Interviewer: What surface does this binder cover?

Designer: A largely hydrophobic patch, formed by a strand and its neighbouring helices, on a Roseobacteraceae protein annotated as beta-lactamase hydrolase-like protein phosphatase-like domain-containing protein. All structures and binding changes here are computed, not measured in the lab.

Interviewer: The target sequence is: MTAQISTDDLPLIHALGFRSVMCNRPDGETQDQQLFAAIAQAADNVEMVSCYLPVPREGPSPETISSFLEALDTLPKPILAYCASGERSKRLFEKAHSEKSDTT

The 70-residue minibinder starts as: PGPFFEPKEGREYMYNQFLKVAKEYKNDKKFIKRLKNFIELQKKGDGYILPFSLDKETLDELEKEIDEIQ

This is the structural model for those sequences.
């Protein structure tokens, strides 16, 4: 599958106006997968914030959902969240939105 | 502080950003190829724009407009 972003996409992502990228795909799922460290370096080169928040195939844990809510609160927006097929990123967002609590 | 964009306003913003970038970089073929690939990834559900994503019909229209710029 060629659906994941690559380091070469970061200048484009920055030009589109994104200020953060969030990687929801655990490193090492496929051998052709770009590692988060490479994405993070490419983001840093264009002055974008990066975040590693891996979601396993069985879905996000409550702790992962809590970390996601904190990231949504603190990361510069708009944020591009990605994984292999987008489904895990979408499920994480939907679960976090339904479990959102008031915080400072 | 930066609140999330309102869903409708955010979608309009992102659509216009895609067009702005396509016009700005129309002579950079590698960049335009990356832009089209990124749009195709969004149509397949890879990558999620927080707080919202563009739907497939909107992304199809966007690609049409980008092709007309070329």
């Amino acid at each position: 599958m060629t659906a994941q972003i690559s380091t070469d996409d970061l200048p484009l992502i920055h030009a589109l106006g994104f200020r953060s990228v969030m990687c929801n795909r655990p490193d090492g799922e496929t051998q052709d997968q770009q590692l988060f460290a490479a994405i993070a370096q490419a983001a840093d080169n264009v002055e974008m914030v990066s975040c590693y928040l891996p979601v396993p195939r069985e879905g996000p844990s409550p702790e992962t959902i809590s970390s996601f809510l904190e990231a949504l609160d603190t990361l510069p927006k708009p944020i591009l969240a990605y994984c292999a097929s987008g489904e895990r990123s979408k499920r994480l967002f939907e679960k976090a939105h339904s479990e959102k609590s008031d915080t400072t | 502080p930066g609140p999330f964009f309102e869903p409708k306003e955010g979608r309009e913003y992102m659509y216009n950003q895609f067009l702005k970038v396509a016009k700005e970089y129309k002579n950079d073929k590698k960049f335009i190829k990356r832009l089209k690939n990124f749009i195709e990834l969004q149509k397949k559900g890879d990558g999620y724009i927080l707080p919202f994503s563009l739907d497939k019909e909107t992304l199809d229209e966007l690609e049409k407009e980008i092709d007309e710029i070329q």

Take L35I+G45L. Binder Leu35 rests against target Leu12, and binder Gly45 forms a backbone hydrogen bond with target Gly86. Would you expect these mutations to help?

Designer: No, they should hinder engagement, so the starting design remains the template, our best so far. Ile35 keeps its contact, but Leu45 loses the bond. That loop may need glycine's flexibility, though neither mutation is isolated.

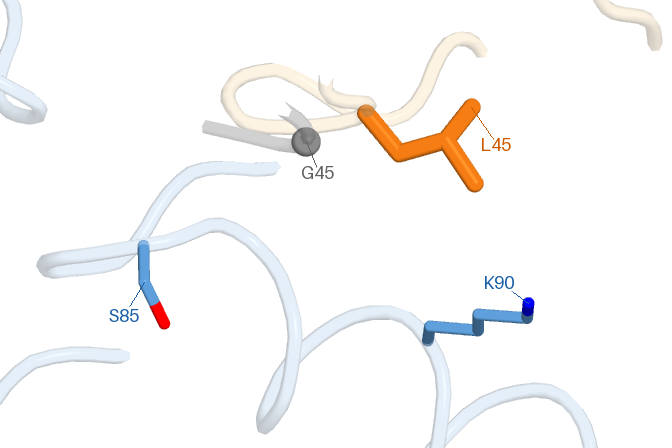
G45L near target Ser85 and Lys90, with the old side chain gray, the new one orange and target residues blue. Only one of the repeated predictions is pictured each time, with dashes for its possible hydrogen bonds; the description keeps to bonds found in a majority of the models.

Interviewer: In D46G+E61K, binder Asp46 starts out touching target Ala3 and hydrogen-bonding to Gln4's backbone, while binder Glu61 has no steady contact. Does this variant bind better?

Designer: Yes, it is predicted to, and it becomes the template. Gly46 only grazes the target and Lys61 makes no steady contact, but binder Leu41 gains target Ile5, and binder Pro51 gains target Phe93. A more flexible loop may let its neighbours settle.

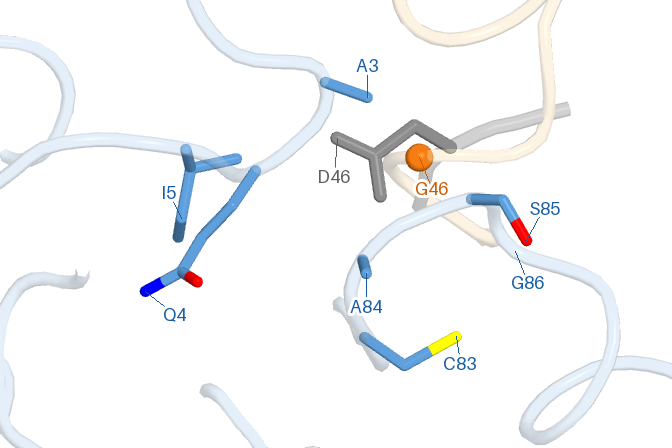
D46G near target Ala3, Gln4, Ser85 and Gly86.

Interviewer: Consider V21L+G45S+Y48W. Binder Val21 touches target Ala15 and Leu16. Beyond the Gly45 loop, binder Tyr48 pairs with target Ala81's backbone and contacts Lys90 and Phe93. Is binding unchanged?

Designer: No, predicted binding goes down. Leu21 keeps its partners, but Ser45 and Trp48 bond to target Met1 instead, and binder Arg34 loses its salt bridge to target Asp9. Added bulk may displace the binder's strand.

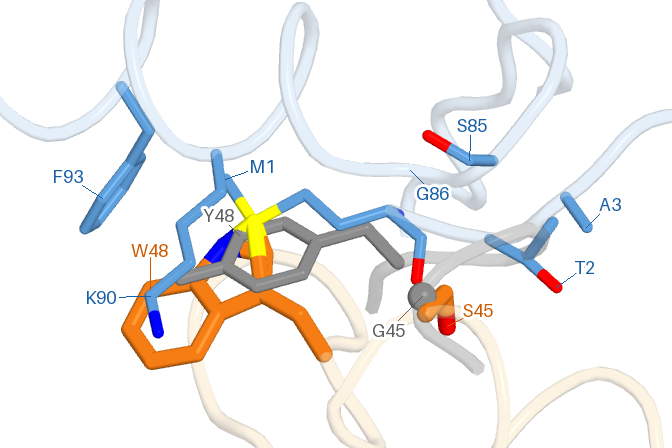
Y48W and G45S with target Met1, Thr2, Lys90 and Phe93.

Interviewer: Binder Gly47, in that strand, brushes target Leu80, Ala81 and Tyr82. How does G47A fare against the template?

Designer: It fares better in the prediction and is carried forward. Ala47 still touches lightly, but binder Gly46 gains a backbone hydrogen bond to target Cys83, and binder Met14 reaches target Pro78. Alanine probably steadies the strand by restricting its backbone.

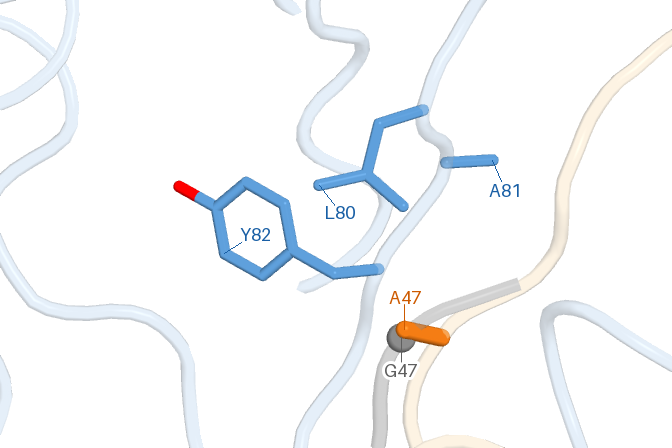
G47A beside target Leu80, Ala81 and Tyr82.

Interviewer: Now E6S+L41F+Y48I. Binder Glu6 has no steady partner, Leu41 touches target Ala3, Gln4 and Ile5, and binder Tyr48 contacts target Ala81, Ser89 and Lys90. Would you expect this to help?

Designer: Yes, it should help, and all three join the template. Phe41 adds target Thr2 and Ala84, Ile48 keeps the backbone pairing and adds target Phe93, and Ser6 stays unengaged. A broader ring and a strand-favoring isoleucine could both contribute.

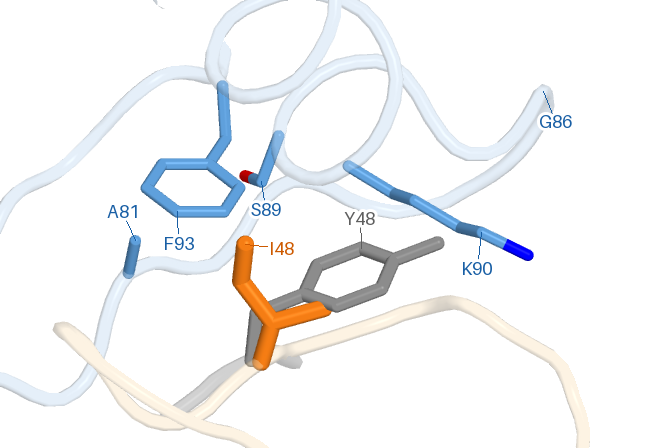
Y48I with target Ala81, Ser89, Lys90 and Phe93.

Interviewer: What about Q17T+V21W+F41V? Binder Gln17 hydrogen-bonds to target Leu16's backbone, Val21 touches target Ala15 and Leu16, and Phe41 covers the target's N-terminal loop. Is binding better?

Designer: No, it is predicted to be far worse. Thr17 loses the bond and Val41 retains only target Ala3 and Ile5, although Trp21 gains a bond to target Ala15. Both shortened side chains may be responsible, as may tryptophan's bulk.

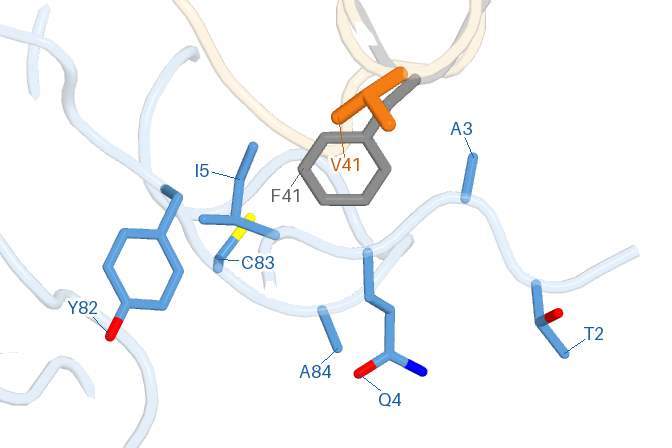
F41V with target Thr2, Ala3, Gln4, Ile5 and Ala84.

Interviewer: Binder Phe4, in a loop, leans on target Pro78. Does F4N leave binding unchanged?

Designer: Yes, essentially unchanged in the model, and the template stays. Asn4 has no steady contact, suggesting that the ring contributes little.

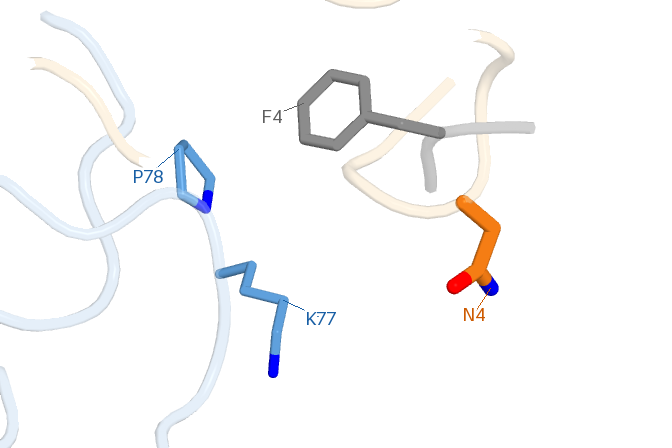
F4N near target Lys77 and Pro78.

Interviewer: Binder Pro1 skims target Asp73 and Lys77. How does P1Y fare?

Designer: It is predicted to fare worse. Tyr1 only grazes Lys77. Binder Asn37 and Ala47 lose contacts, but they also do with F4N, so the contacts don't explain this.

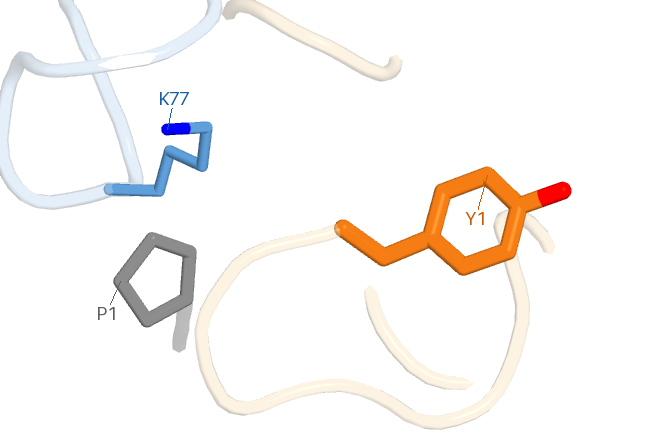
P1Y near target Lys77, with the old binder laid onto the new pose.

Interviewer: F4V+F31H replaces the ring on target Pro78 and binder Phe31, which meets target Leu12 from the second helix. Should that help?

Designer: No, it should hinder engagement. Neither new residue holds a contact, and binder Phe38 loses target Leu12 and Ile13. Since position 4 tolerates asparagine, the more polar histidine beside a leucine is the likelier cause.

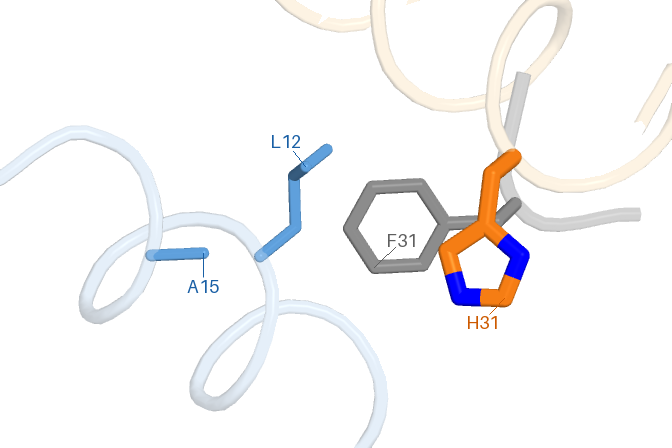
F31H near target Leu12 and Ala15.

Interviewer: Binder Leu50 pairs with target Ile79's backbone and nestles among Phe68, Leu72, Ile79, Ala81 and Phe93. Does L50I bind better?

Designer: No, predicted binding is about the same, so leucine stays. Ile50 keeps the bond and every partner except Ala81. This hydrophobic pocket apparently accepts either shape.

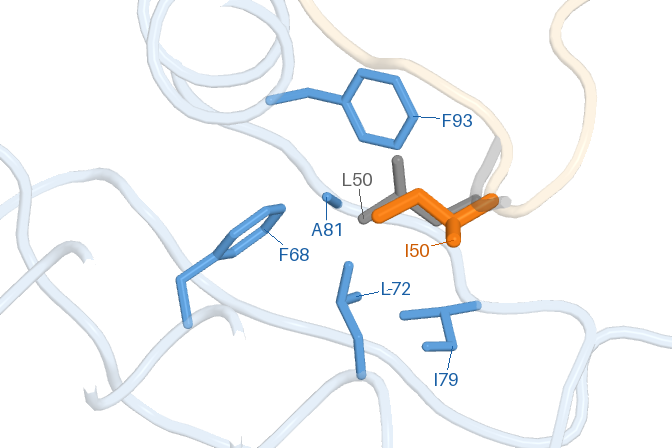
L50I among target Phe68, Leu72, Ile79, Ala81 and Phe93.

Interviewer: F41L restores leucine where the binder's ring spans target Thr2 through Ile5, plus Ala84. Does that leave binding unchanged?

Designer: No, computed binding goes down. Leu41 misses Thr2 and Ala84, and binder Ile48 loses target Phe93. This isolates a benefit of phenylalanine, probably its wider packing surface.

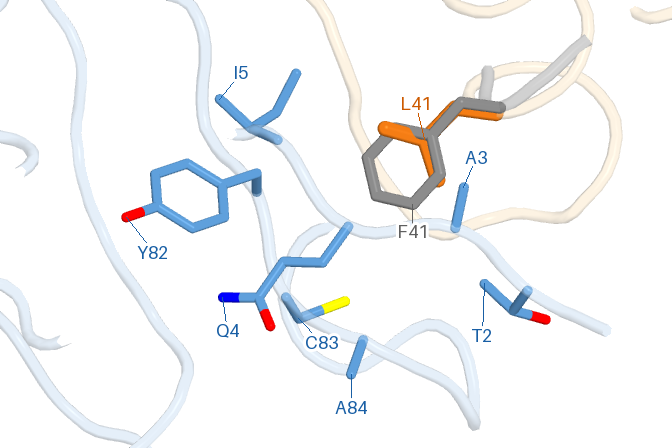
F41L with target Thr2, Ala3, Gln4, Ile5 and Ala84.

Interviewer: Q17E+I48V alters binder Gln17, bonded to target Leu16, and binder Ile48, which lies against target Ser89, Lys90 and Phe93. How does it fare?

Designer: Worse, by prediction. Glu17 loses the bond, plausibly because glutamate cannot donate a hydrogen to a backbone carbonyl. Val48 keeps its backbone pairing but no longer reaches Lys90 or Phe93. Either loss could matter.

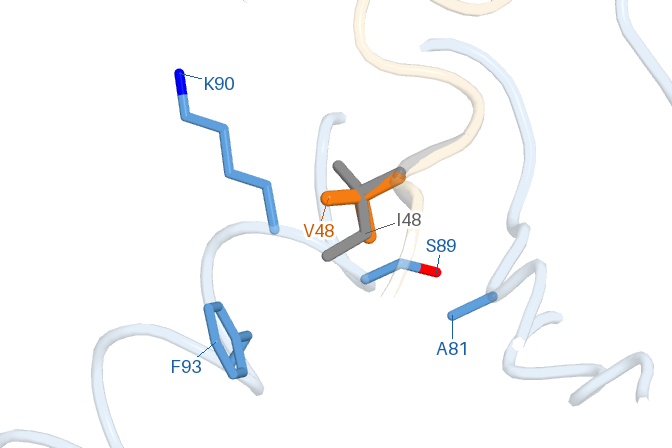
I48V with target Ala81, Ser89, Lys90 and Phe93.

Interviewer: Take M14E+F31M+L50A. Binder Met14 touches target Phe18 and Pro78, Phe31 meets target Leu12, and Leu50 fills the pocket. Would you expect an improvement?

Designer: No, this should hinder engagement severely. Glu14 loses Pro78, Met31 keeps Leu12, and Ala50 retains only target Ile79 and Phe93. An underfilled pocket and a charge against hydrophobic surface are both plausible causes.

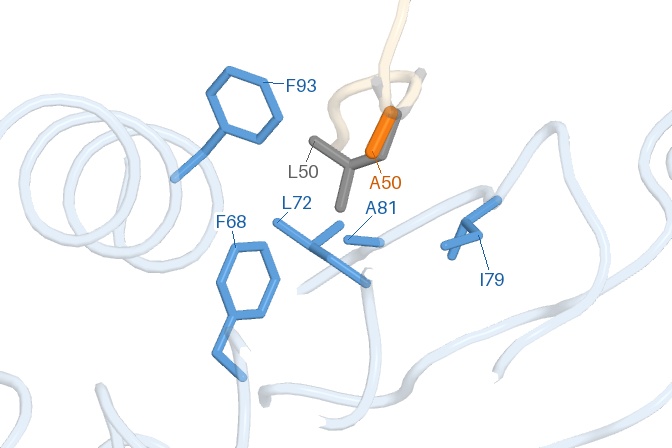
L50A among target Phe68, Leu72, Ile79, Ala81 and Phe93.

Interviewer: Q17A+F38P+L50M changes the hydrogen-bonding glutamine, the pocket leucine and binder Phe38, which contacts target Ile5, Leu12, Ile13, Leu16, Phe18 and Leu80. Is binding better?

Designer: No, the prediction is far worse, and the binder cannot be placed reliably enough to read new contacts. Proline may disrupt the second helix while removing a central ring, but its effect isn't isolated.

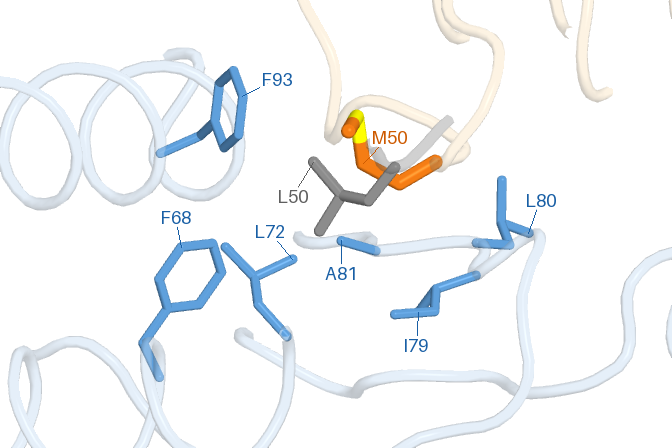
L50M near target Phe68, Leu72, Ile79 and Phe93, with the variant laid onto the earlier design's pose.

Interviewer: Binder Arg34 touches target Asp8 and Leu12 and forms a salt bridge with Asp9, while binder Pro51 touches target Lys77. Does R34H+P51Q leave binding unchanged?

Designer: No, modelled binding goes down. His34 keeps Leu12 but trades the salt bridge for a hydrogen bond, and Gln51 shifts to target Leu72 and Phe93. Mostly neutral histidine may suit the acidic patch less, though losing proline could also matter.

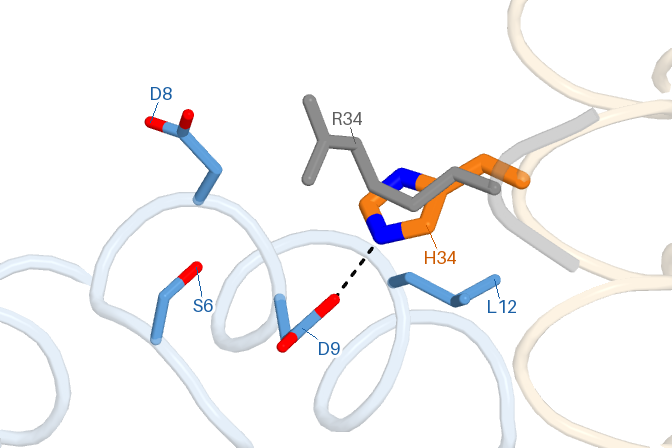
R34H near target Ser6, Asp8, Asp9 and Leu12.

Interviewer: Binder Ile49, in the strand, rests on target Phe18. How does I49L fare?

Designer: It fares worse in the model. Leu49 still touches Phe18, so the contacts offer little explanation. Isoleucine's stronger preference for strands may be the difference.

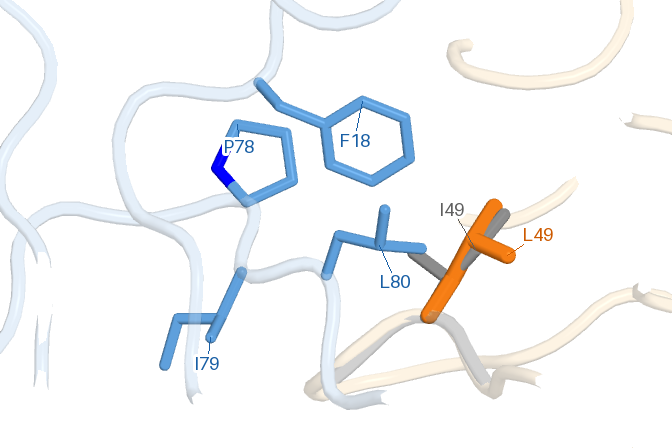
I49L with target Phe18, Pro78, Ile79 and Leu80.

Interviewer: Which design is best overall?

Designer: The one carrying E6S+L41F+D46G+G47A+Y48I+E61K. It is predicted to bind far better than the start, with a confidently modelled interface.

Its sequence is: PGPFFSPKEGREYMYNQFLKVAKEYKNDKKFIKRLKNFIEFQKKGGAIILPFSLDKETLDKLEKEIDEIQ

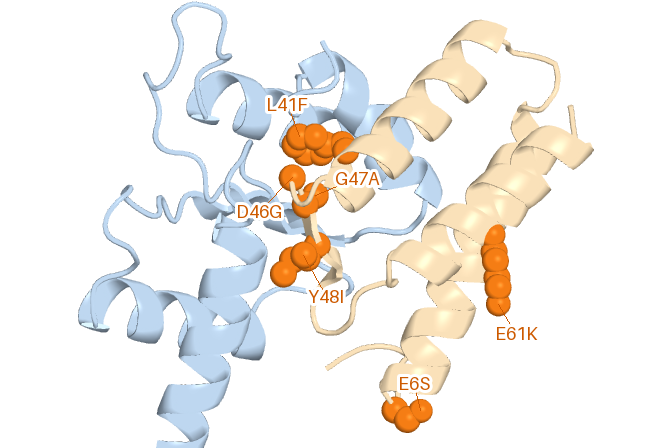
The final complex, with the target pale blue, the binder pale orange and side chains that differ from the start as orange spheres.

Interviewer: So what does this target want from a binder?

Designer: The predictions favor a binder strand paired with target Ile79 and Ala81, carrying alanine at 47, isoleucine at 49 and probably 48, and leucine or isoleucine in the pocket at 50. They also favor phenylalanine at 41, against the target's N-terminal loop.

Combined mutations suggest, less firmly, keeping binder Gly45 and Gly46 for flexibility, Met14, Phe31 and Phe38 for hydrophobic packing, Gln17 as a hydrogen-bond donor, and Arg34 opposite target Asp9. The predictions argue against shrinking the hydrophobic anchors or making them polar, enlarging position 45, and placing tryptophan at 48 or proline in the second helix.